Side-Chain Swaps in a Nanobody Against a Halomonas Thioesterase Domain-Containing Protein

Target, a thioesterase domain-containing protein from Halomonas: MSNPFIELVGAELVEQLPGQCLWRLDRRECHGNPHGSLHGGVISTLLDVACAYSGAIPLVPLKAVEANQRPATLSLTLQFLAKAKGNSFVAKGRRTGGGKRIFFAEAQLFSDDGTLVAMAMGSFCMQQADGLHATGEPANFDSI

Starting nanobody binder: EVQLVESGGGLVQAGGSLRLSCVASGIDIEKSMLAWYRQPPGNERDWVATIFFKTVSYADSVKGRFTVSRDNAKNTLYLQMNSLEPEDTATYYCWDLLSDIWGQGTLVTVSS

Predicted structure:
């Protein structure tokens, strides 16, 4: 199942490799704030998914059943650096560390003129893939 | 290994035209954000144009005179520069966002 909120915003995953990813947003009128920039929530969404999807593909091979893990955001800290002017935006995400259950990532958001609009860092928890583990076991945060 | 190689620079009279090429290897230019920047002598690099999928954006100073295109089969980015002015004199670079790799640059000199 696609994430309905990401579809509503219109963000698109362009590339995903172990430890990194690239997301694109084409500007729509609904993305703007009263000051002519992207809404802070839109910027936050792009940076969150860029961080999360940068670590979603494990750096080491896992069983096929674990390949579709969907990380949960534990923390996200954002810096809004410049007005988000332009017609399209790219969020570049990079895993910066972590262990088998918790990873850390950062992301940068660029406008189409190359301006660094915002950046984020955060921590994320790997989750079980849908439909493969019906036990309902709680996430284990004991190791990192 | 990701590599970007610019070519096509040279000396041209004001009002003339040049076409720059940026040949990429180690990446698929169709899936990345590619840009042209320029560095005038003694100055900082300035953004010129960006292509990302079907969207192309230009700096105000080059709109209507410069055109960006790419040939995905040749993995090559182009910058067509028309109606050149002495203020366009610079070393021109291509850049790929995903790999954060710059080319070596190609010098364009526009004489008055």
């Amino acid at each position: 199942m696609s994430n309905p909120f990401i579809e509503l915003v219109g963000a698109e995953l362009v590339e995903q490799l172990p430890g990194q990813c690239l997301w694109r947003l084409d500007r729509r009128e609904c993305h703007g704030n009263p000051h002519g920039s992207l809404h802070g929530g839109v910027i936050s969404t792009l940076l969150d998914v860029a961080c999360a999807y940068s670590g979603a593909i494990p750096l080491v091979p896992l069983k096929a059943v674990e390949a579709n893990q969907r990380p949960a955001t534990l923390s996200l800290t954002l810096q809004f650096l410049a007005k988000a002017k332009g017609n399209s935006f790219v969020a570049k995400g990079r895993r910066t560390g972590g262990g088998k259950r918790i990873f850390f990532a950062e992301a940068q958001l660029f406008s189409d003129d190359g301006t660094l609009v915002a950046m984020a860092m955060g921590s994320f928890c790997m989750q079980q893939a849908d439909g493969l583990h019906a036990t309902g076991e709680p996430a284990n945060f004991d190791s990192i | 290994e990701v590599q970007l190689v610019e070519s096509g620079g040279g000396l041209v009279q004001a009002g003339g035209s040049l076409r720059l090429s940026c040949v990429a290897s180690g990446i698929d230019i169709e899936k990345s954000m590619l840009a042209w920047y320029r560095q005038p002598p003694g100055n900082e690099r300035d953004w010129v144009a960006t292509i990302f999928f079907k969207t192309v954006s230009y700096a105000d100073s080059v709109k209507g005179r410069f055109t960006v295109s790419r040939d995905n089969a040749k993995n090559t980015l182009y910058l067509q520069m028309n109606s050149l002015e002495p203020e366009d004199t610079a070393t021109y670079y291509c850049w790929d966002l995903l790999s954060d790799i710059w080319g070596q640059g190609t010098l364009v000199t526009v004489s008055s």

All structures and binding effects below come from a structure prediction model, not from measurement, and real binding may differ.

1. Problem: Hypothetically, would F53L + T55Q, two swaps in CDR2, make this binder worse at binding the target or better? Solution: Neither better nor worse, by prediction, so the starting design stays the running best. There, F53 lies against the target's V14 and R24, and T55 hydrogen-bonds to R24. The model finds no clear position for L53 or Q55, so contacts can't explain the tie. Perhaps it helps that L53 stays greasy and Q55 stays polar.

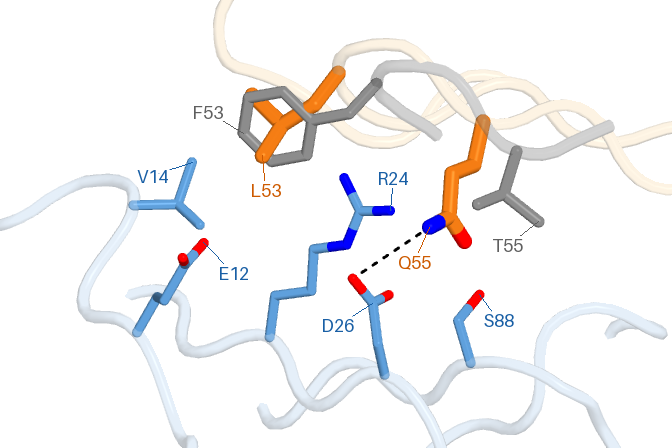
F53L + T55Q, with the old side chains in gray, the new ones in orange and the target's residues, including V14, R24 and D26, in blue. In every panel, a dashed line is a polar contact in that particular model; the text follows the consensus of the predictions, so the two can differ.

2. Problem: So if I introduce S32T in CDR1, does predicted binding go down? Solution: No, it goes up, a plain gain in the model, and T32 is carried forward in the new running best. S32 has no lasting contact with the target, while T32 lightly touches the target's L22. The extra methyl group may add a little greasy contact, though so faint a touch hardly accounts for the gain.

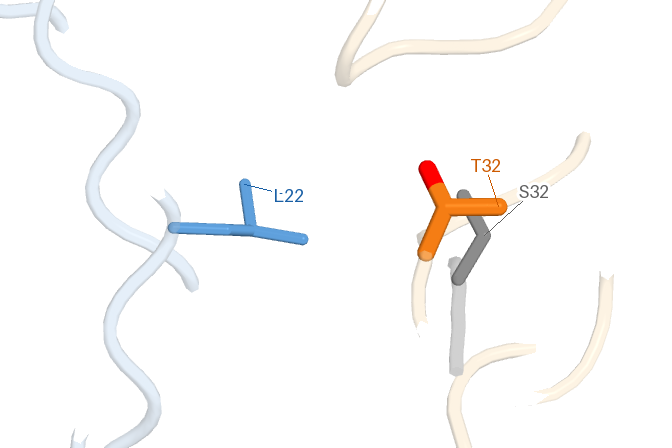
S32T, drawn with the target's L22.

3. Problem: Is T50R + F52D + F53I + S99D, three swaps in CDR2 and one in CDR3, deleterious to binding of the target? Solution: Yes, deleterious; predicted binding is far weaker, and the running best stands. In it, T50 brushes the target's D112, D113 and G114, F52 rests on R24 and V90, F53 on V14 and R24, and S99 skims K92. None of the four replacements gets a clear position. D52 probably hurts by putting a charge where F52 met greasy V90, but the mutant can't show which swap does the damage.

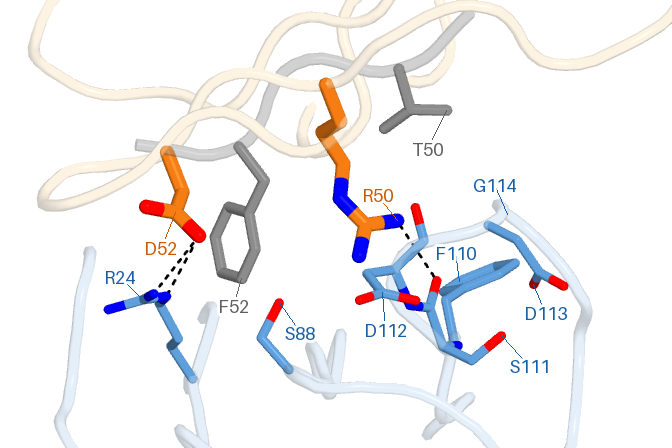
T50R and F52D, drawn with target residues including R24, D112, D113 and G114.

4. Problem: Does T32V + F52W, one swap in CDR1 and one in CDR2, make this binder stickier to the target? Solution: No, less sticky, by a plain predicted margin, so the running best keeps T32 and F52. T32 only grazes the target's L22, whereas F52 sits against R24 and V90. Neither V32 nor W52 is placed with confidence. W52 is larger than F52 and may fit poorly there, but V32 could share the blame.

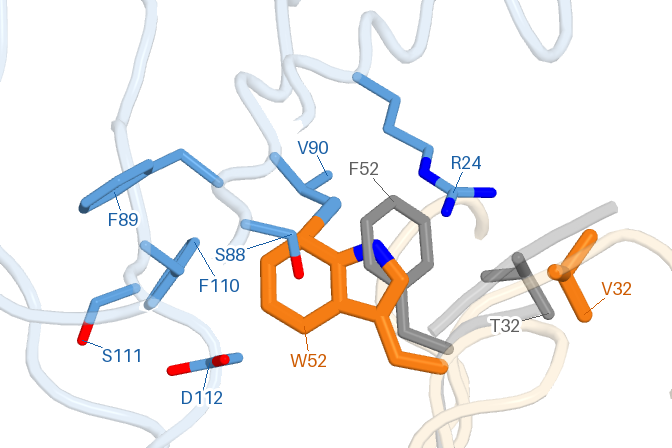
T32V and F52W, drawn with target residues including R24, V90 and D112.

5. Problem: True or false: L97Y, a swap in CDR3, strengthens binding to the target. Solution: False; predicted binding gets plainly weaker, and L97 stays. Its side chain nestles among the target's L22, V90, K92 and F110, and its backbone hydrogen-bonds to K92. The model can't settle Y97 anywhere. Tyrosine is bulkier and more polar than leucine, which likely suits this mostly greasy patch less well.

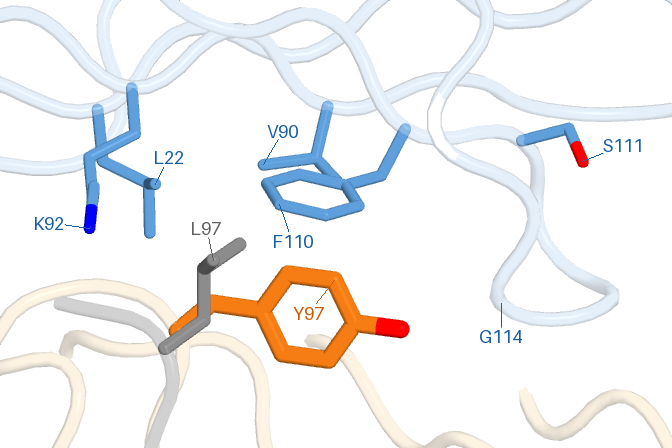
L97Y, drawn with target residues including L22, V90, K92 and F110.

6. Problem: Hypothetically, would L98F in CDR3 make this binder worse at binding the target or better? Solution: Neither better nor worse, the model predicts, and the running best keeps L98. L98 leans on the target's Q20 and L22; F98 spreads over L22, V90, K92 and F110. Elsewhere, K31 gains a salt bridge with E15, and M33 gains contact with F110 and D112. But F53 lets go of R24, and L97 loses V90 and F110. These gains and losses may roughly cancel.

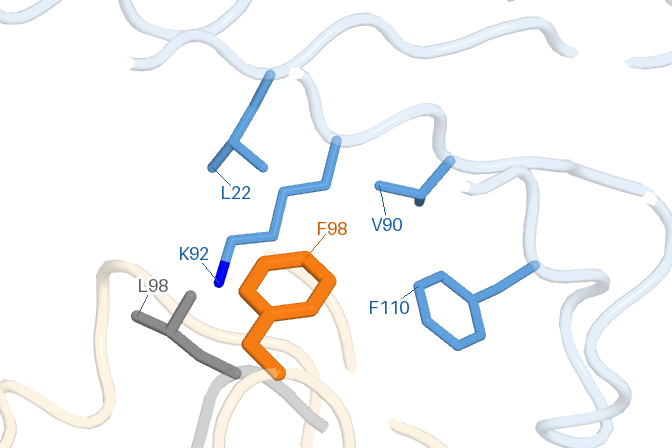
L98F, with the old binder laid onto the new pose, beside the target's L22, V90, K92 and F110.

7. Problem: So if I introduce S57G in CDR2, does predicted binding go down? Solution: Yes, it drops plainly, and S57 stays in the running best. Both S57 and G57 make only a glancing contact with the target's D112, so the contacts don't account for the loss. One possibility is that G57 lacks serine's polar hydroxyl beside a charged neighbor.

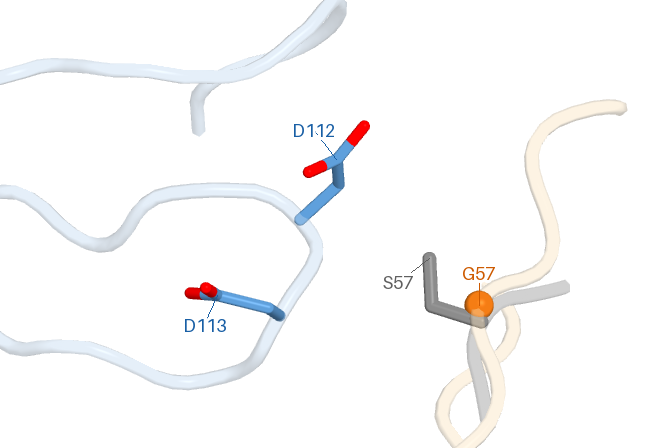
S57G, drawn with the target's D112 and D113.

8. Problem: Is F52W + F53M + S57A + L97M, three swaps in CDR2 and one in CDR3, deleterious to binding of the target? Solution: Yes, deleterious, with a large predicted loss; the running best is unchanged. It has F52 on the target's R24 and V90, F53 on V14 and R24, S57 near D112, and L97 against L22, V90, K92 and F110. No new side chain has a dependable position. Several contacts are disturbed at once, and W52's extra bulk may be part of the trouble, but no single swap can be blamed.

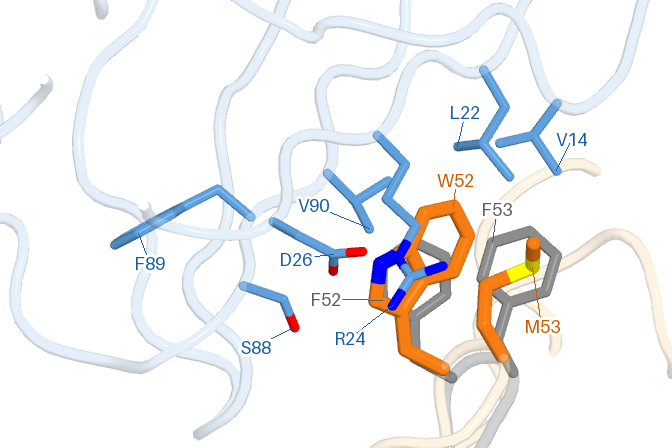
F52W and F53M, drawn with target residues including V14, L22, R24 and V90.

9. Problem: Does F53Y + L97Q, one swap in CDR2 and one in CDR3, make this binder stickier to the target? Solution: No, far less sticky in the model, so F53 and L97 remain. F53 rests on the target's V14 and R24, and L97 on L22, V90, K92 and F110. Y53 and Q97 are both left without a clear pose. Q97 probably pays for placing a polar group among greasy neighbors, though Y53 may contribute.

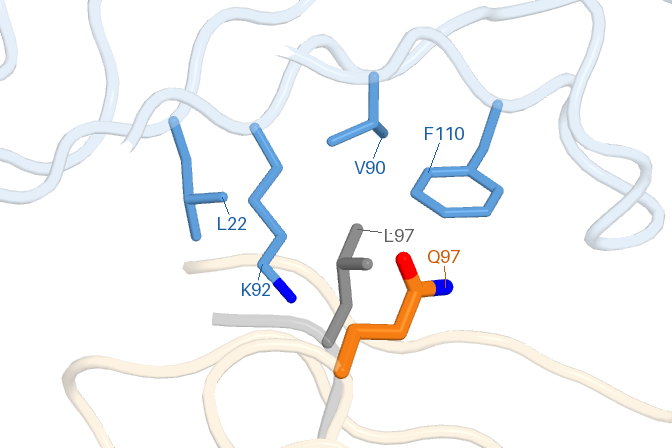
L97Q, drawn with the target's L22, V90, K92 and F110.

10. Problem: True or false: T50S + T55K + S57K + L97V, three swaps in CDR2 and one in CDR3, strengthens binding to the target. Solution: True, predicted binding improves by a large margin, and all four swaps are carried forward. T50 only brushes the target's D112, D113 and G114, but the side chain of S50 hydrogen-bonds to the backbone of D112. T55 grazes S88 and D112; K55 forms a salt bridge with D26 and lies along R24. K57 rests on D112, which S57 scarcely met. V97 trades L97's wider contacts for F110 and G114. The pose shifts too: K31 pairs with E15, M33 meets D112, W95 meets G114, and F53 leaves R24. The new positive charges likely suit the acidic D26 and D112, but the swaps can't be credited separately.

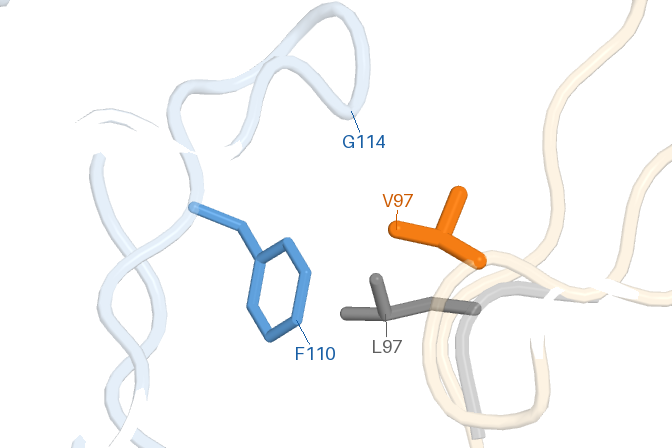
L97V, with the old binder laid onto the new pose, beside the target's F110 and G114.

11. Problem: Hypothetically, would K31N + F53W, one swap in CDR1 and one in CDR2, make this binder worse at binding the target or better? Solution: Worse, by a large predicted margin; K31 and F53 stay. K31 has a salt bridge with the target's E15, while N31 just skims E15 and L22. F53 touches V14 and L22; W53 keeps only V14. K57 gains a salt bridge with D112, yet the mutant still loses. Losing the positive charge at 31 is a likely cause, with W53 a possible partner.

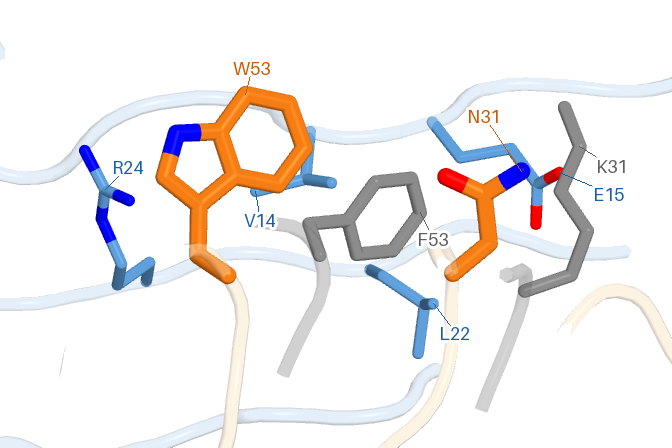
K31N + F53W, drawn with the target's V14, E15, L22 and R24.

12. Problem: So if I introduce F53W + K55R, both in CDR2, does predicted binding go down? Solution: Yes, it drops plainly, and the running best holds. W53 trades F53's contact with the target's L22 for one with R24, keeping V14. R55 preserves K55's salt bridge with D26, and K57 gains one with D112. However, R55 also brings like charge close to R24, and that repulsion may offset the gains. W53 could matter as well.

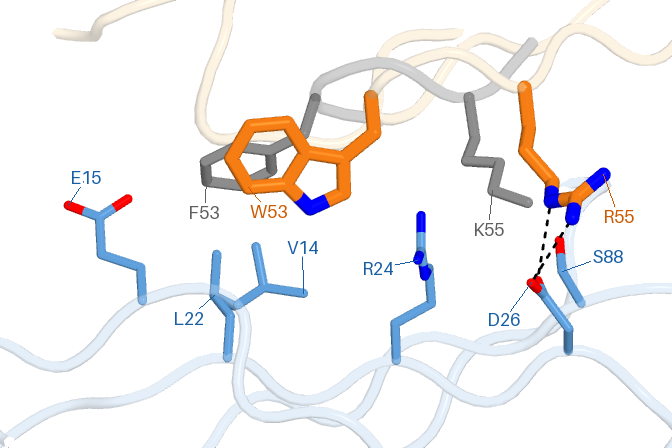
F53W + K55R, drawn with target residues including V14, L22, R24 and D26.

13. Problem: Is L98Q in CDR3 deleterious to binding of the target? Solution: Yes, deleterious, and the predicted loss is large, so L98 stays. Its side chain lies against the target's L22 and F110, and its backbone hydrogen-bonds to K92. Q98 has no trustworthy position. A polar side chain is probably a poor substitute beside two greasy residues.

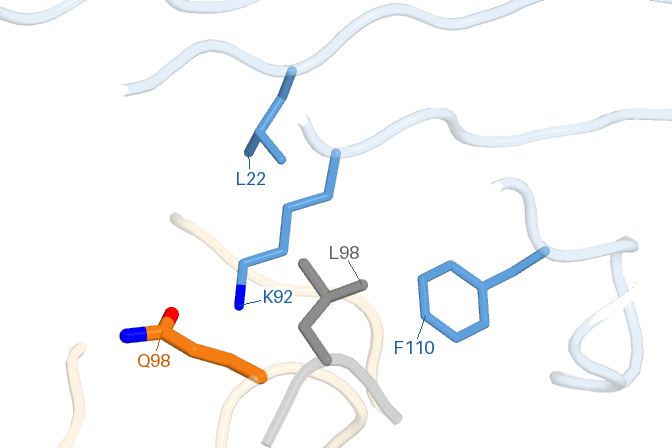
L98Q, laid onto the earlier design's pose, beside the target's L22, K92 and F110.

14. Problem: Does M33T + V97Q, one swap in CDR1 and one in CDR3, make this binder stickier to the target? Solution: No, far less sticky by prediction; the running best keeps M33 and V97. M33 covers the target's V90 and D112, and V97 sits on F110 and G114. The model is unsure where T33 and Q97 go. Both swaps replace a greasy side chain with a more polar one, which likely weakens contact with V90 and F110, but their shares can't be separated.

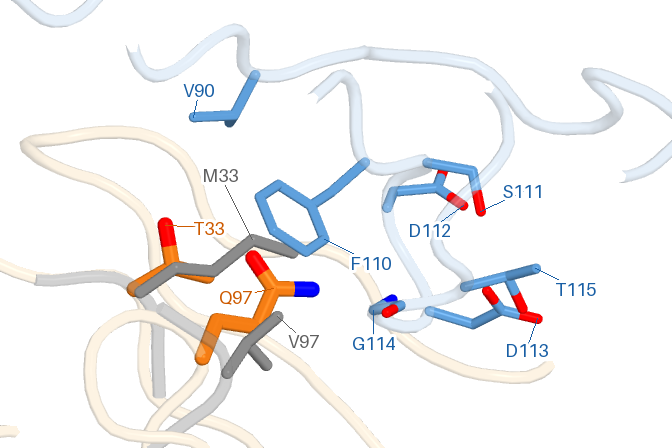
M33T + V97Q, laid onto the earlier design's pose, beside target residues including V90, F110, D112 and G114.

15. Problem: True or false: M33L + F52Y, one swap in CDR1 and one in CDR2, strengthens binding to the target. Solution: False; predicted binding gets far weaker, and neither swap is kept. M33 touches the target's V90 and D112, while F52 reaches V14, L22, R24 and V90. L33 and Y52 both lack a firm placement. Y52's added hydroxyl may sit badly among greasy residues. L33 is still greasy, so its part in the loss is unclear.

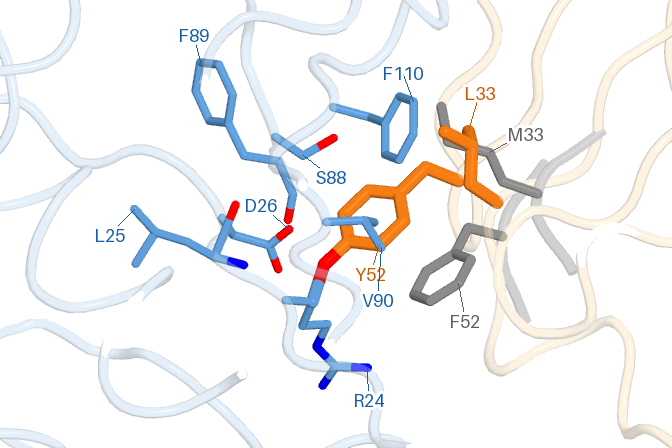
M33L + F52Y, drawn with target residues including R24, V90 and F110.

16. Problem: Hypothetically, would F52I + F53G, neighbors in CDR2, make this binder worse at binding the target or better? Solution: Better, by a plain predicted margin, and both swaps are carried forward. I52 keeps F52's contacts with the target's R24 and V90 but gives up V14 and L22. G53 drops F53's hold on V14 and L22 and just grazes R24. As the pose shifts, K57 gains a salt bridge with D112, K55 settles on D26, and W95 swaps G114 for F110. Lost are K31's salt bridge with E15 and Y37's hydrogen bond to the backbone of D113. Smaller side chains may give the binder room to settle this way, though the pair can't be untangled.

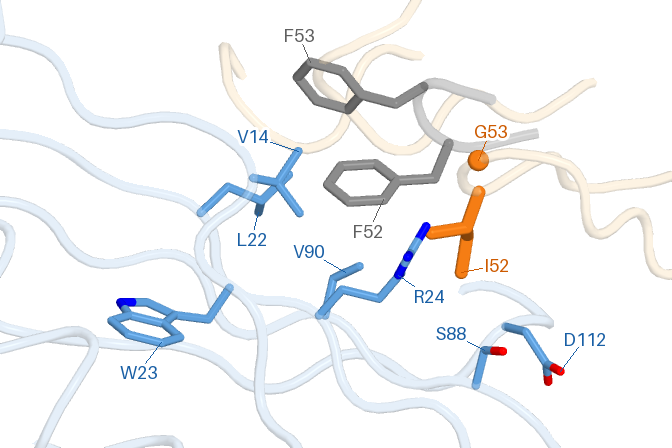
F52I + F53G, drawn with target residues including V14, L22, R24 and V90.

17. Problem: So if I introduce L98I in CDR3, does predicted binding go down? Solution: Yes, it drops a long way, and L98 stays. L98 rests on the target's E15. I98 moves to L22, its backbone hydrogen-bonds to K92, and W47 gains a hydrogen bond to the backbone of D113. Those contacts look richer, not poorer, so they don't explain the loss. Isoleucine is as greasy as leucine, so a difference in shape is the likelier cause.

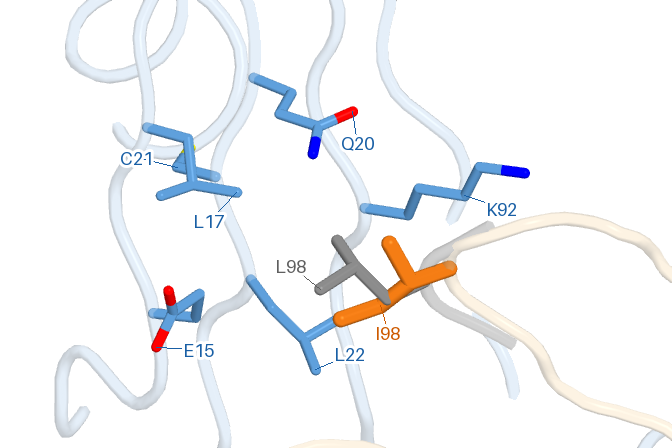
L98I, drawn with target residues including E15, L22 and K92.

18. Problem: Is M33R + S50T + V56I + L98F, one swap in CDR1, two in CDR2 and one in CDR3, deleterious to binding of the target? Solution: Yes, deleterious, with a large predicted loss; the running best stands. It has M33 on the target's V90 and D112, S50 bonded to the backbone of D112, and L98 on E15, while V56 has no steady contact. None of the replacements is placed clearly. R33 likely suits greasy V90 poorly, but the other swaps may share the cost.

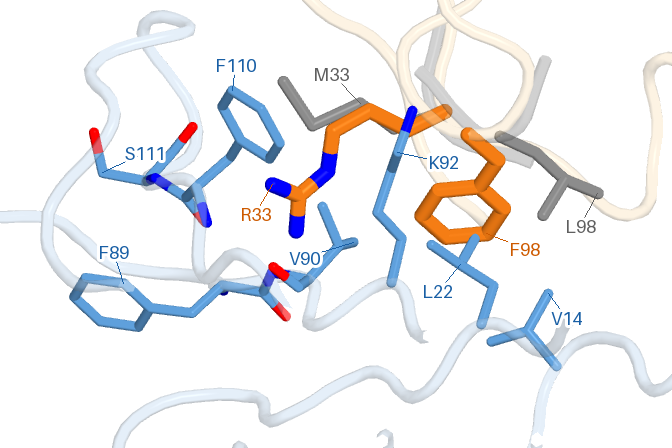
M33R and L98F, laid onto the earlier design's pose, beside target residues including V14, L22, V90 and F110.

The overall best is the design that first carries F52I + F53G. It also holds S32T, T50S, T55K, S57K and L97V, and its predicted binding is far stronger than the start's.

Final binder: EVQLVESGGGLVQAGGSLRLSCVASGIDIEKTMLAWYRQPPGNERDWVASIIGKKVKYADSVKGRFTVSRDNAKNTLYLQMNSLEPEDTATYYCWDVLSDIWGQGTLVTVSS

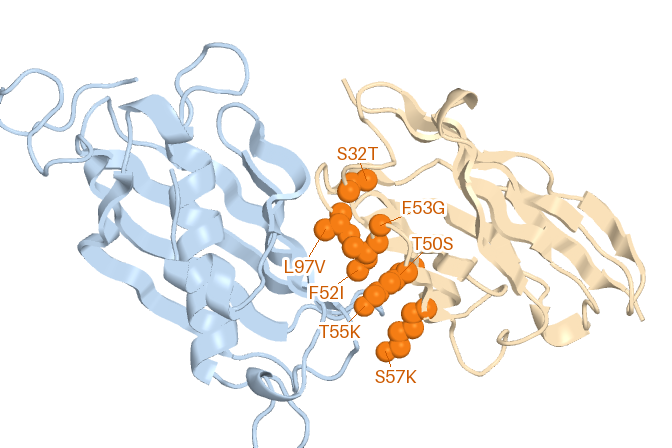
The whole final complex, with the target in pale blue, the binder in pale orange and the side chains that differ from the start as orange spheres.

What this target wants from a binder, as far as the predictions show, is positive charge at its acidic edge and compact, greasy side chains at its center. Lysines at 55 and 57 face the target's D26 and D112, and K31 lies near E15. The predictions favor keeping all three, though 55 and 57 changed only alongside other swaps. At 50, a small hydroxyl side chain suits the backbone of D112; serine appears in the best design, and arginine only in a much weaker mutant.

Around the target's V90 and F110, M33, I52 and V97 carry the greasy contact. Every mutant that changes M33 loses heavily, always with a partner swap. At 52, aspartate, tryptophan and tyrosine appear only in losing mutants. At 97, tyrosine alone costs binding, and glutamine appears only in heavy losses. L98 is the touchiest: glutamine or isoleucine alone costs a great deal, while phenylalanine alone is tolerated in an earlier background. Position 53 needs no large side chain, since glycine serves in the best design.

So avoid polar or oversized groups in the greasy center, and avoid giving up positive charge near the acidic residues. Where swaps came together, treat these lessons as leads to test one at a time.